# Substitutions in a minibinder against an ASCH domain-containing protein

The target is an ASCH domain-containing protein.

Target sequence: MKALSIRQPWVHLIVAGYKDIENRTWRTSYRGPLLIHASKSMTRAEYENAMRFAIVAGVSYEELKRFDESERGGIIGVVDVHDCVPPSRRTSPWHMEGCYGIAVRNARALTFIPCTGRLGIFDVSPDVVAVLHETHDRLTFA

Starting minibinder sequence: MTKEEKKEKELFELKQKLEKKQEAAKEYFKKVKNGEVEFSDEIVKEIQDSMFPLVSAMKKVKKQ

Here is the predicted structure of the unmutated complex.
Amino acid sequence: MKALSIRQPWVHLIVAGYKDIENRTWRTSYRGPLLIHASKSMTRAEYENAMRFAIVAGVSYEELKRFDESERGGIIGVVDVHDCVPPSRRTSPWHMEGCYGIAVRNARALTFIPCTGRLGIFDVSPDVVAVLHETHDRLTFA
Amino acid sequence: MTKEEKKEKELFELKQKLEKKQEAAKEYFKKVKNGEVEFSDEIVKEIQDSMFPLVSAMKKVKKQ
Repeated sequence: MKALSIRQPWVHLIVAGYKDIENRTWRTSYRGPLLIHASKSMTRAEYENAMRFAIVAGVSYEELKRFDESERGGIIGVVDVHDCVPPSRRTSPWHMEGCYGIAVRNARALTFIPCTGRLGIFDVSPDVVAVLHETHDRLTFA
Repeated sequence: MTKEEKKEKELFELKQKLEKKQEAAKEYFKKVKNGEVEFSDEIVKEIQDSMFPLVSAMKKVKKQ
């Protein structure tokens, strides 16, 4: 089961279905389901920067107010990875200069599962997999 | 008009301004995706800077 650790409030924007690109300095050939891990840290600068991108992308004022309630330190959702867009082919308001954009779709929220994040795309522990199957057995993880 | 009605009208007008700008931004990114215009970080920053004061103003009105 593959996961990616993303900082708040960006990770909330992905799981809520607003953010279709995750920016990284590295490319990936991974395609398919990706668990979304919310890391513990958020700075005021990151919050404000995220709001500037979210407003441009059409996120409503009411949704912007909900950032303060965001969960951290665990799995919060799952997406489907369908592309990795190089910096030269940017089209999304979420795709930052100089980054590879991991393109995601079909975002779904999951019941929060506390766990430690790791660098890059990582395999979650068997304990996390078991919790997912017990609570979300209708999800297709293929 | 009552105080509450004036506040609600002001919020509605600010929300309409923001939504109009968001619609225009959506058109820009659609054209970028279609290859009709180039992706520009300067245009994105201009769009951000035009919208963020409206969000700040809406926050101020709600606190009244």

All structures and outcomes here are computational predictions, and none has been tested in the laboratory.

## F39L

Measured against the starting design, which is the current lead, F39L is predicted to be harmless. Binder Phe39 sits in the loop between the two helices and rests against target Arg90 and Thr91. Leucine reaches both residues too, although binder Phe29 loses its contact with target Ser92. An aliphatic side chain therefore seems able to stand in for the ring. With nothing gained, the substitution is not carried forward.

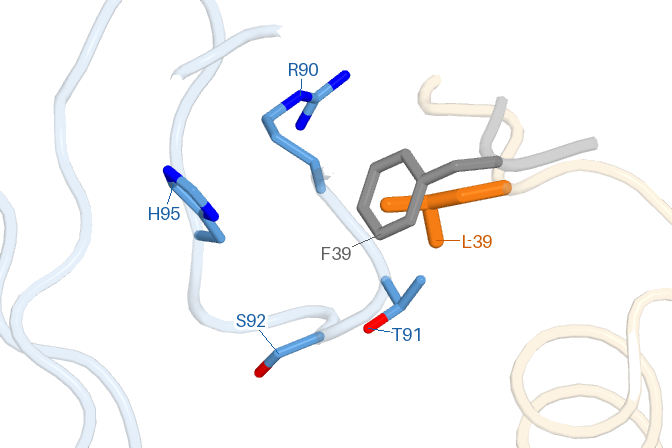
F39L beside target Arg90, Thr91, Ser92 and His95, with the old side chain in gray, the new one in orange and target residues in blue. Throughout, dashed lines are the polar contacts of just the one model drawn; the text counts only contacts that most of the models share.

## F39W

Tryptophan at the same loop position is also predicted to be harmless. Its larger ring keeps the contacts with target Arg90 and Thr91 and extends to Ser92, while binder Phe29 lets go of that same serine. The contact in effect passes from one binder residue to another, which may be why the extra bulk brings no advantage. The current lead keeps Phe39.

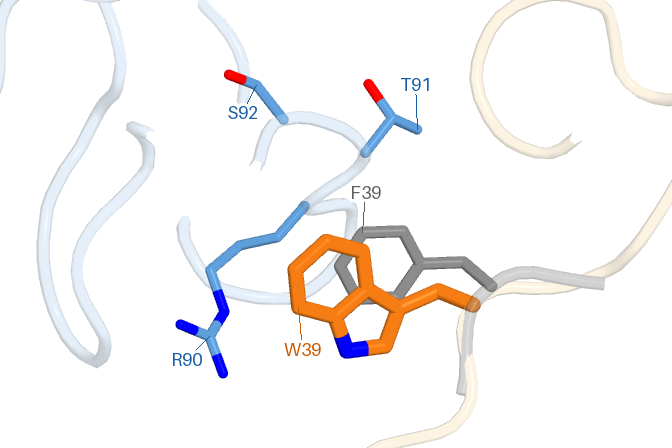
F39W with target Arg90, Thr91 and Ser92, the old binder superimposed on the new pose.

## D41E

The prediction for D41E is that it is harmful. Binder Asp41, in helix 2, forms a salt bridge with target Arg90 while lying near the negative charge of target Glu97. Glutamate has the same attraction and the same unfavorable neighbor, with a side chain longer by one methylene group. The contacts do not explain the decline, and Asp41 stays.

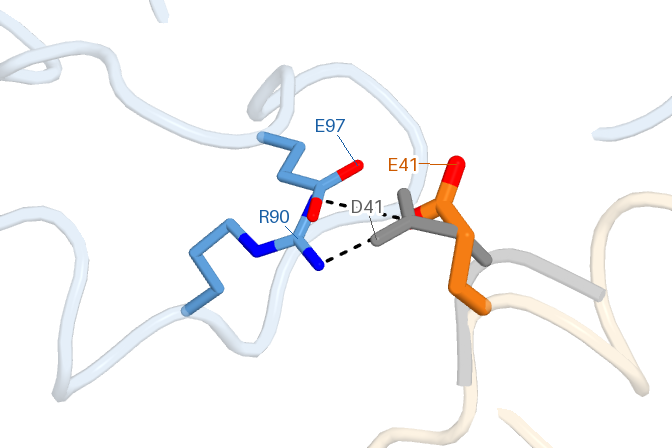
D41E with target Arg90 and Glu97.

## K33T

K33T, in helix 1, makes no appreciable difference to the prediction. Binder Lys33 only grazes target Thr91, and the threonine that replaces it does likewise. Exchanging a long, charged side chain for a short, neutral one probably matters little because the position lies at the fringe of the interface. The current lead is unchanged.

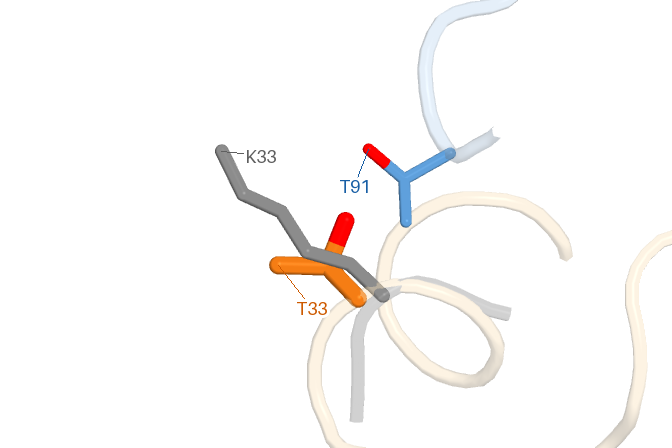
K33T near target Thr91.

## Q48M

Replacing binder Gln48 with methionine is predicted to be harmful. The glutamine, in helix 2, lies against target Val56. Methionine is similar in length and might look like a natural partner for a hydrophobic valine, but the mutant cannot be placed reliably on the target, so its contacts are unknown. The polar amide may matter in a way the valine contact does not reveal. Gln48 is retained.

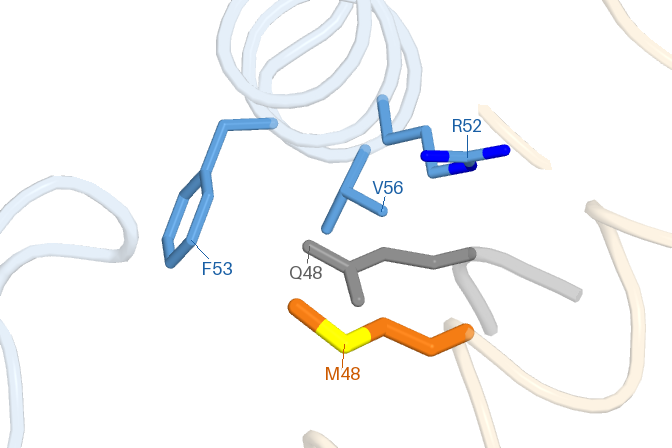
Q48M with target Arg52, Phe53 and Val56.

## F29S

F29S is predicted to be very harmful. From helix 1, binder Phe29 touches both Val56 in a target helix and Ser92 and Pro93 in a target loop. With serine there, no dependable arrangement of the complex emerges. A small polar side chain presumably cannot span these two parts of the target as a broad hydrophobic ring does. The mutant is set aside.

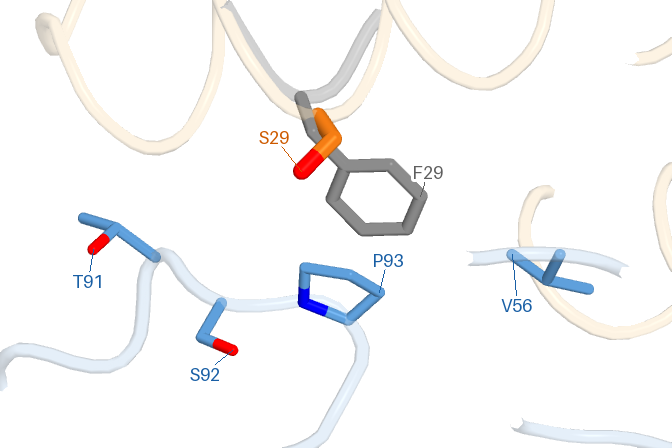
The F29S mutant overlaid on the earlier design's pose, with target Val56, Thr91, Ser92 and Pro93.

## V32Y

A strongly harmful effect is predicted for V32Y. Binder Val32, about a turn along helix 1 from Phe29, sits against target Thr91. The position of the tyrosine mutant on the target is uncertain, so any explanation is an inference. One possibility is that the space beside the target loop fits a compact valine but is too tight for a large, rigid ring. The current lead keeps Val32.

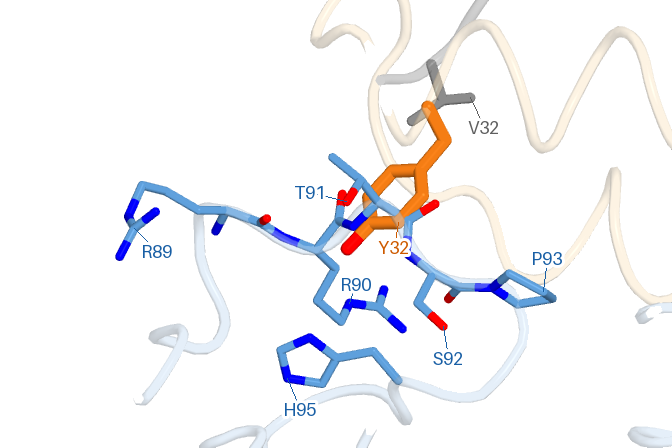
The V32Y mutant overlaid on the earlier design's pose, with target residues Arg89 through Pro93 and His95.

## Q48L

Leucine at binder position 48 is predicted to be very harmful. Whereas glutamine settles against target Val56, this mutant has no trustworthy docking from which to read contacts. Both leucine and methionine remove the amide, which suggests that hydrophobicity alone does not satisfy this site. The branched shape of leucine may be an additional handicap. Gln48 remains.

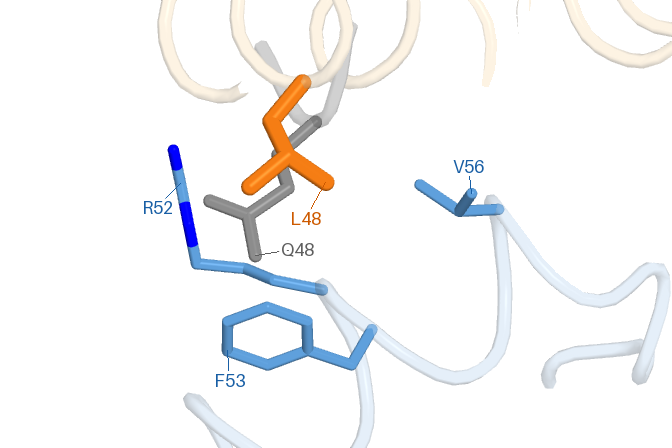
Q48L with target Arg52, Phe53 and Val56.

## F29M

F29M comes out as strongly harmful in the prediction. The contacts of binder Phe29 with target Val56, Ser92 and Pro93 give way to a poorly defined complex. Methionine is large and hydrophobic, so those properties do not appear to be enough. The flat, rigid face of phenylalanine may be what counts, as aromatic rings often stack well against proline. The substitution is dropped.

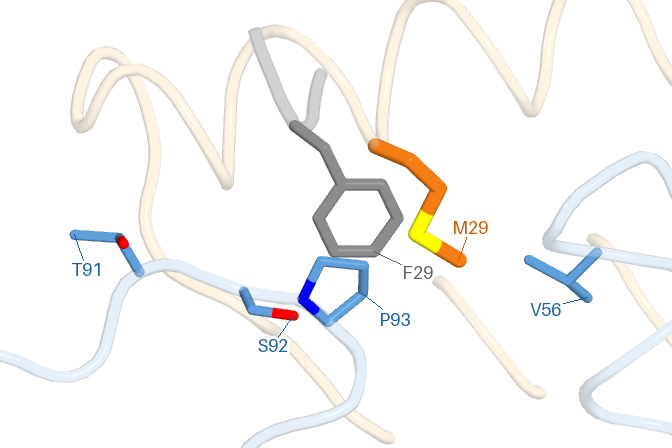
F29M with target Val56, Thr91, Ser92 and Pro93.

## F29H

Histidine at binder position 29 is predicted to be harmful, though less severely than serine or methionine. Again the placement is too uncertain to say whether the contacts with target Val56, Ser92 and Pro93 survive. Histidine offers a flat aromatic ring, but a smaller and more polar one, so it plausibly supplies only part of what phenylalanine does. Phe29 stays in the current lead.

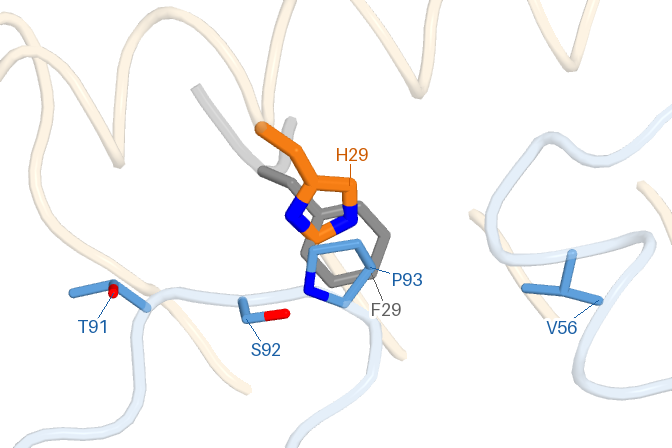
F29H with target Val56, Thr91, Ser92 and Pro93.

## F39S

In the binder's loop, F39S is predicted to be very harmful. Phe39 leans on target Arg90 and Thr91, whereas the serine mutant finds no well-defined seat on the target. Since leucine and tryptophan are both tolerated, the likely requirement is a sizable nonpolar surface, aromatic or otherwise. Even arginine and threonine have hydrocarbon portions that such a surface can cover. Phe39 is kept.

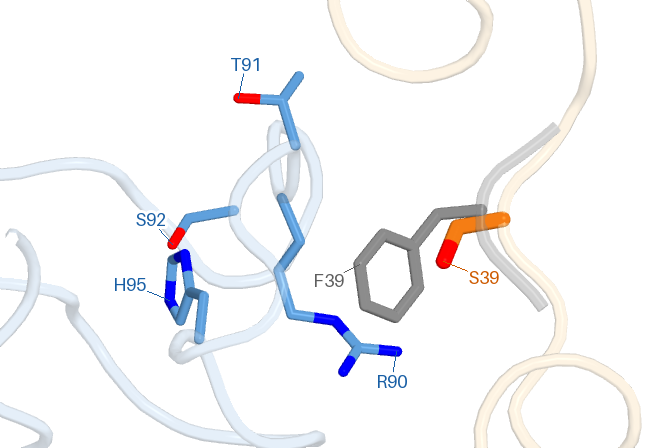
The F39S mutant overlaid on the earlier design's pose, with target Arg90, Thr91, Ser92 and His95.

## K62E

K62E is predicted to be very helpful. Near the end of helix 2, binder Lys62 lies against target Tyr61 and forms a salt bridge with target Glu62, but it also brings a positive charge close to target Lys65. Glutamate gives up the old salt bridge and forms one with target Lys65 instead. It stays against target Tyr61 and adds a hydrogen bond to it.

The gain probably comes from turning a repulsion into an attraction, together with the new hydrogen bond. A residue that already has a salt bridge can still be a poor match for its other neighbors. This mutant becomes the current lead.

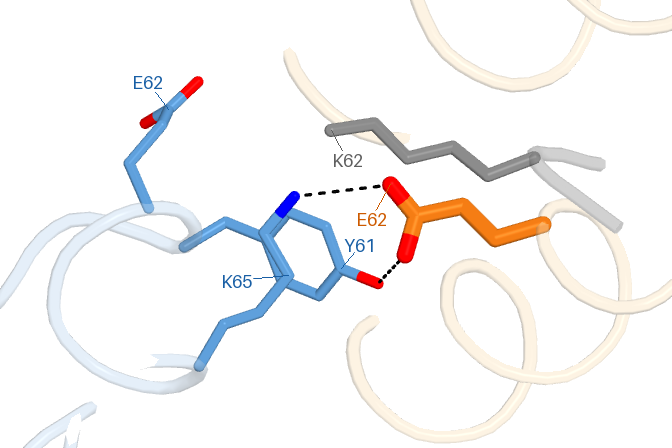
K62E with target Tyr61, Glu62 and Lys65.

## M51F

Added to the K62E lead, M51F is predicted to be harmless. Binder Met51, in helix 2, covers target Ile55 and Val56, as does phenylalanine. The surroundings change, however: binder Leu18 gains contact with target Ile55, binder Phe52 loses target Arg52 and Ile55, and binder Val55 also loses target Ile55. The ring appears to redistribute the packing around this hydrophobic patch without improving it, and it is not adopted.

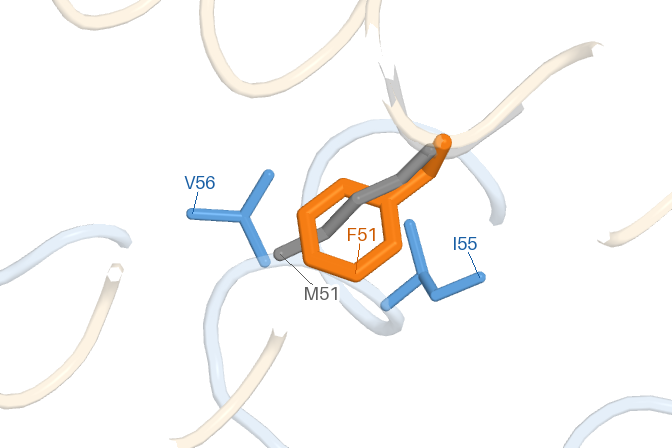
M51F with target Ile55 and Val56.

## F52M

A helpful effect is predicted for F52M. Binder Phe52, in helix 2, contacts target Arg52 and Ile55. Methionine keeps both and also reaches target Met51, and farther along the helix binder Lys59 gains a backbone hydrogen bond with target Tyr61. A flexible side chain may follow the surface of the target helix better than a rigid ring, letting the binder settle more closely. K62E/F52M is now the current lead.

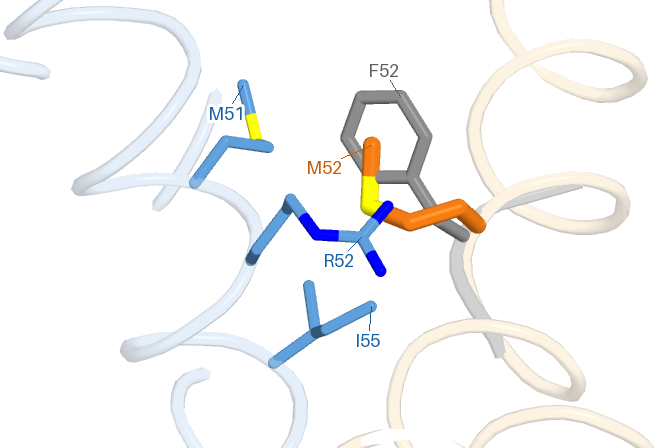
F52M with target Met51, Arg52 and Ile55.

## K59E

Reversing the charge with K59E is predicted to be neutral. Binder Lys59, in helix 2, rests on target Tyr61 and makes the backbone hydrogen bond just described, while glutamate merely brushes target Met51 and Tyr61. Losing those interactions at no evident cost suggests that they contribute little, and cautions against crediting that hydrogen bond for the effect of F52M. The current lead retains Lys59.

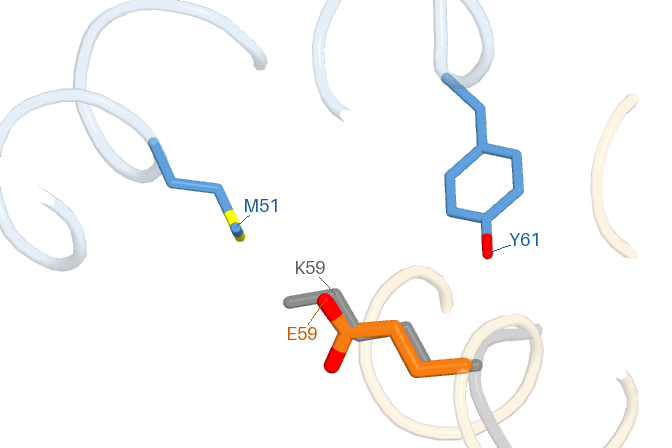
K59E with target Met51 and Tyr61.

## S56K

S56K is predicted to be harmless. Although binder position 56 lies in helix 2 next to interface residues, neither serine nor lysine makes a lasting contact with the target. Successive side chains of a helix point in different directions, so this one probably has room for the extra length and charge. The substitution is not taken up.

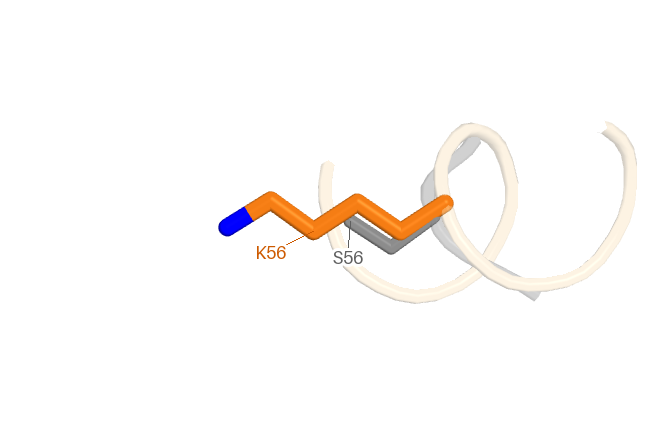
S56K, with no target residue near enough to show.

## Q48Y

For Q48Y, the predicted effect is harmful. In the current lead, binder Gln48 touches target Arg52 and Val56, and tyrosine preserves both contacts. The losses are elsewhere: binder Phe29 parts from target Ser92, binder Asp49 loses its salt bridge with target Arg52, and binder Met52 no longer reaches target Met51.

The bulky ring may nudge the surrounding interface out of alignment. Taken with methionine and leucine, it suggests that the site prefers glutamine's combination of a slender chain and a polar tip. Gln48 stays.

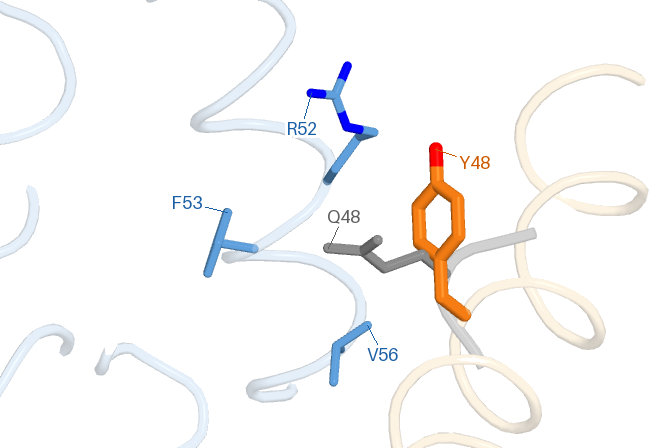
Q48Y with target Arg52, Phe53 and Val56.

## E38P

E38P leaves the prediction essentially unchanged. Binder Glu38 lies in the loop just before Phe39 and has no persistent contact with the target, nor does proline. Proline restricts the backbone and removes a negative charge here, but the loop appears to accommodate both changes. The current lead remains K62E/F52M.

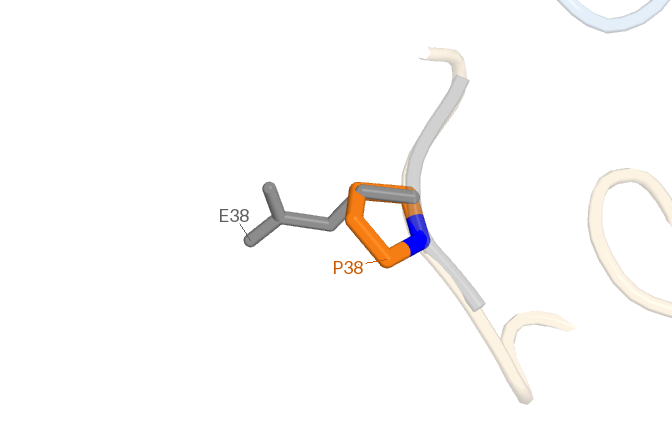
E38P, with no target residue close enough to appear.

## I47A

Trimming binder Ile47 to alanine is predicted to be helpful. This helix 2 position contacts target Val56 both before and after the substitution, so the contacts do not account for the improvement. Alanine favors helices more than the beta-branched isoleucine does, and its small size might ease crowding, but both ideas are conjecture. The substitution is carried forward into the current lead.

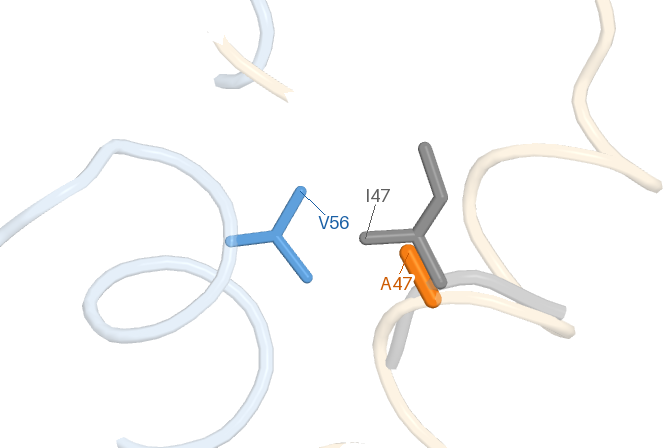
I47A with target Val56.

## I47A/F52M/K62E

The best design of the series combines I47A/F52M/K62E. It is predicted to be far better than the starting design, and its interface is modelled with confidence.

Final sequence: MTKEEKKEKELFELKQKLEKKQEAAKEYFKKVKNGEVEFSDEIVKEAQDSMMPLVSAMKKVEKQ

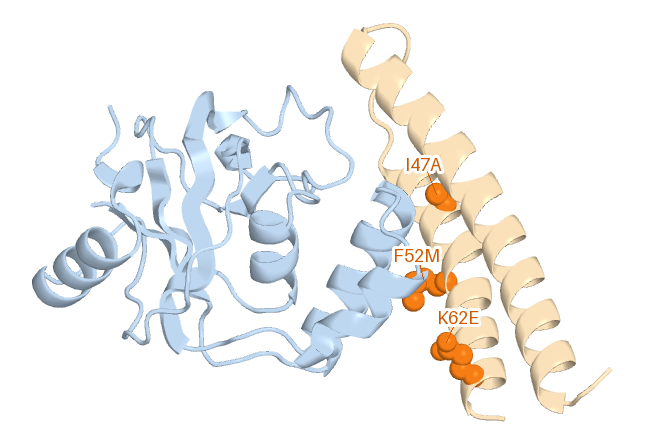
The whole final complex, with the target in pale blue, the binder in pale orange and the side chains changed by I47A/F52M/K62E as orange spheres.

## What this target wants from a binder

The predictions favor a largely hydrophobic cover for target Ile55 and Val56. Binder Leu18, Met51 and Val55 meet the isoleucine, while binder Phe29, Ala47, Gln48 and Met51 surround the valine. Alongside them, binder Gln22 hydrogen bonds to the backbone of target Ile55 and Val59, although no mutant tests its importance. Fit seems to count for more than bulk: alanine is preferred to isoleucine at binder position 47, and methionine to phenylalanine at binder position 52, which faces target Met51 and Arg52. Binder position 51 accepts either methionine or phenylalanine.

Against the target loop from Arg90 to Pro93, the favored binder residues are phenylalanine at 29, a compact valine at 32 and a substantial hydrophobic side chain at 39, where phenylalanine, leucine and tryptophan all serve. At binder position 41, aspartate is preferred to glutamate as the partner of target Arg90. Near target Tyr61 and Lys65, the predictions strongly favor glutamate over lysine at binder position 62, with binder Val55, Met58 and Lys59 also lying against the tyrosine.

Binder positions 33, 38, 56 and 59 each tolerate the substitution tried there. The changes to avoid in the binder, on these predictions, are replacing Phe29 with serine, methionine or histidine, enlarging Val32 to tyrosine, shrinking Phe39 to serine, lengthening Asp41 to glutamate, and exchanging Gln48 for methionine, leucine or tyrosine.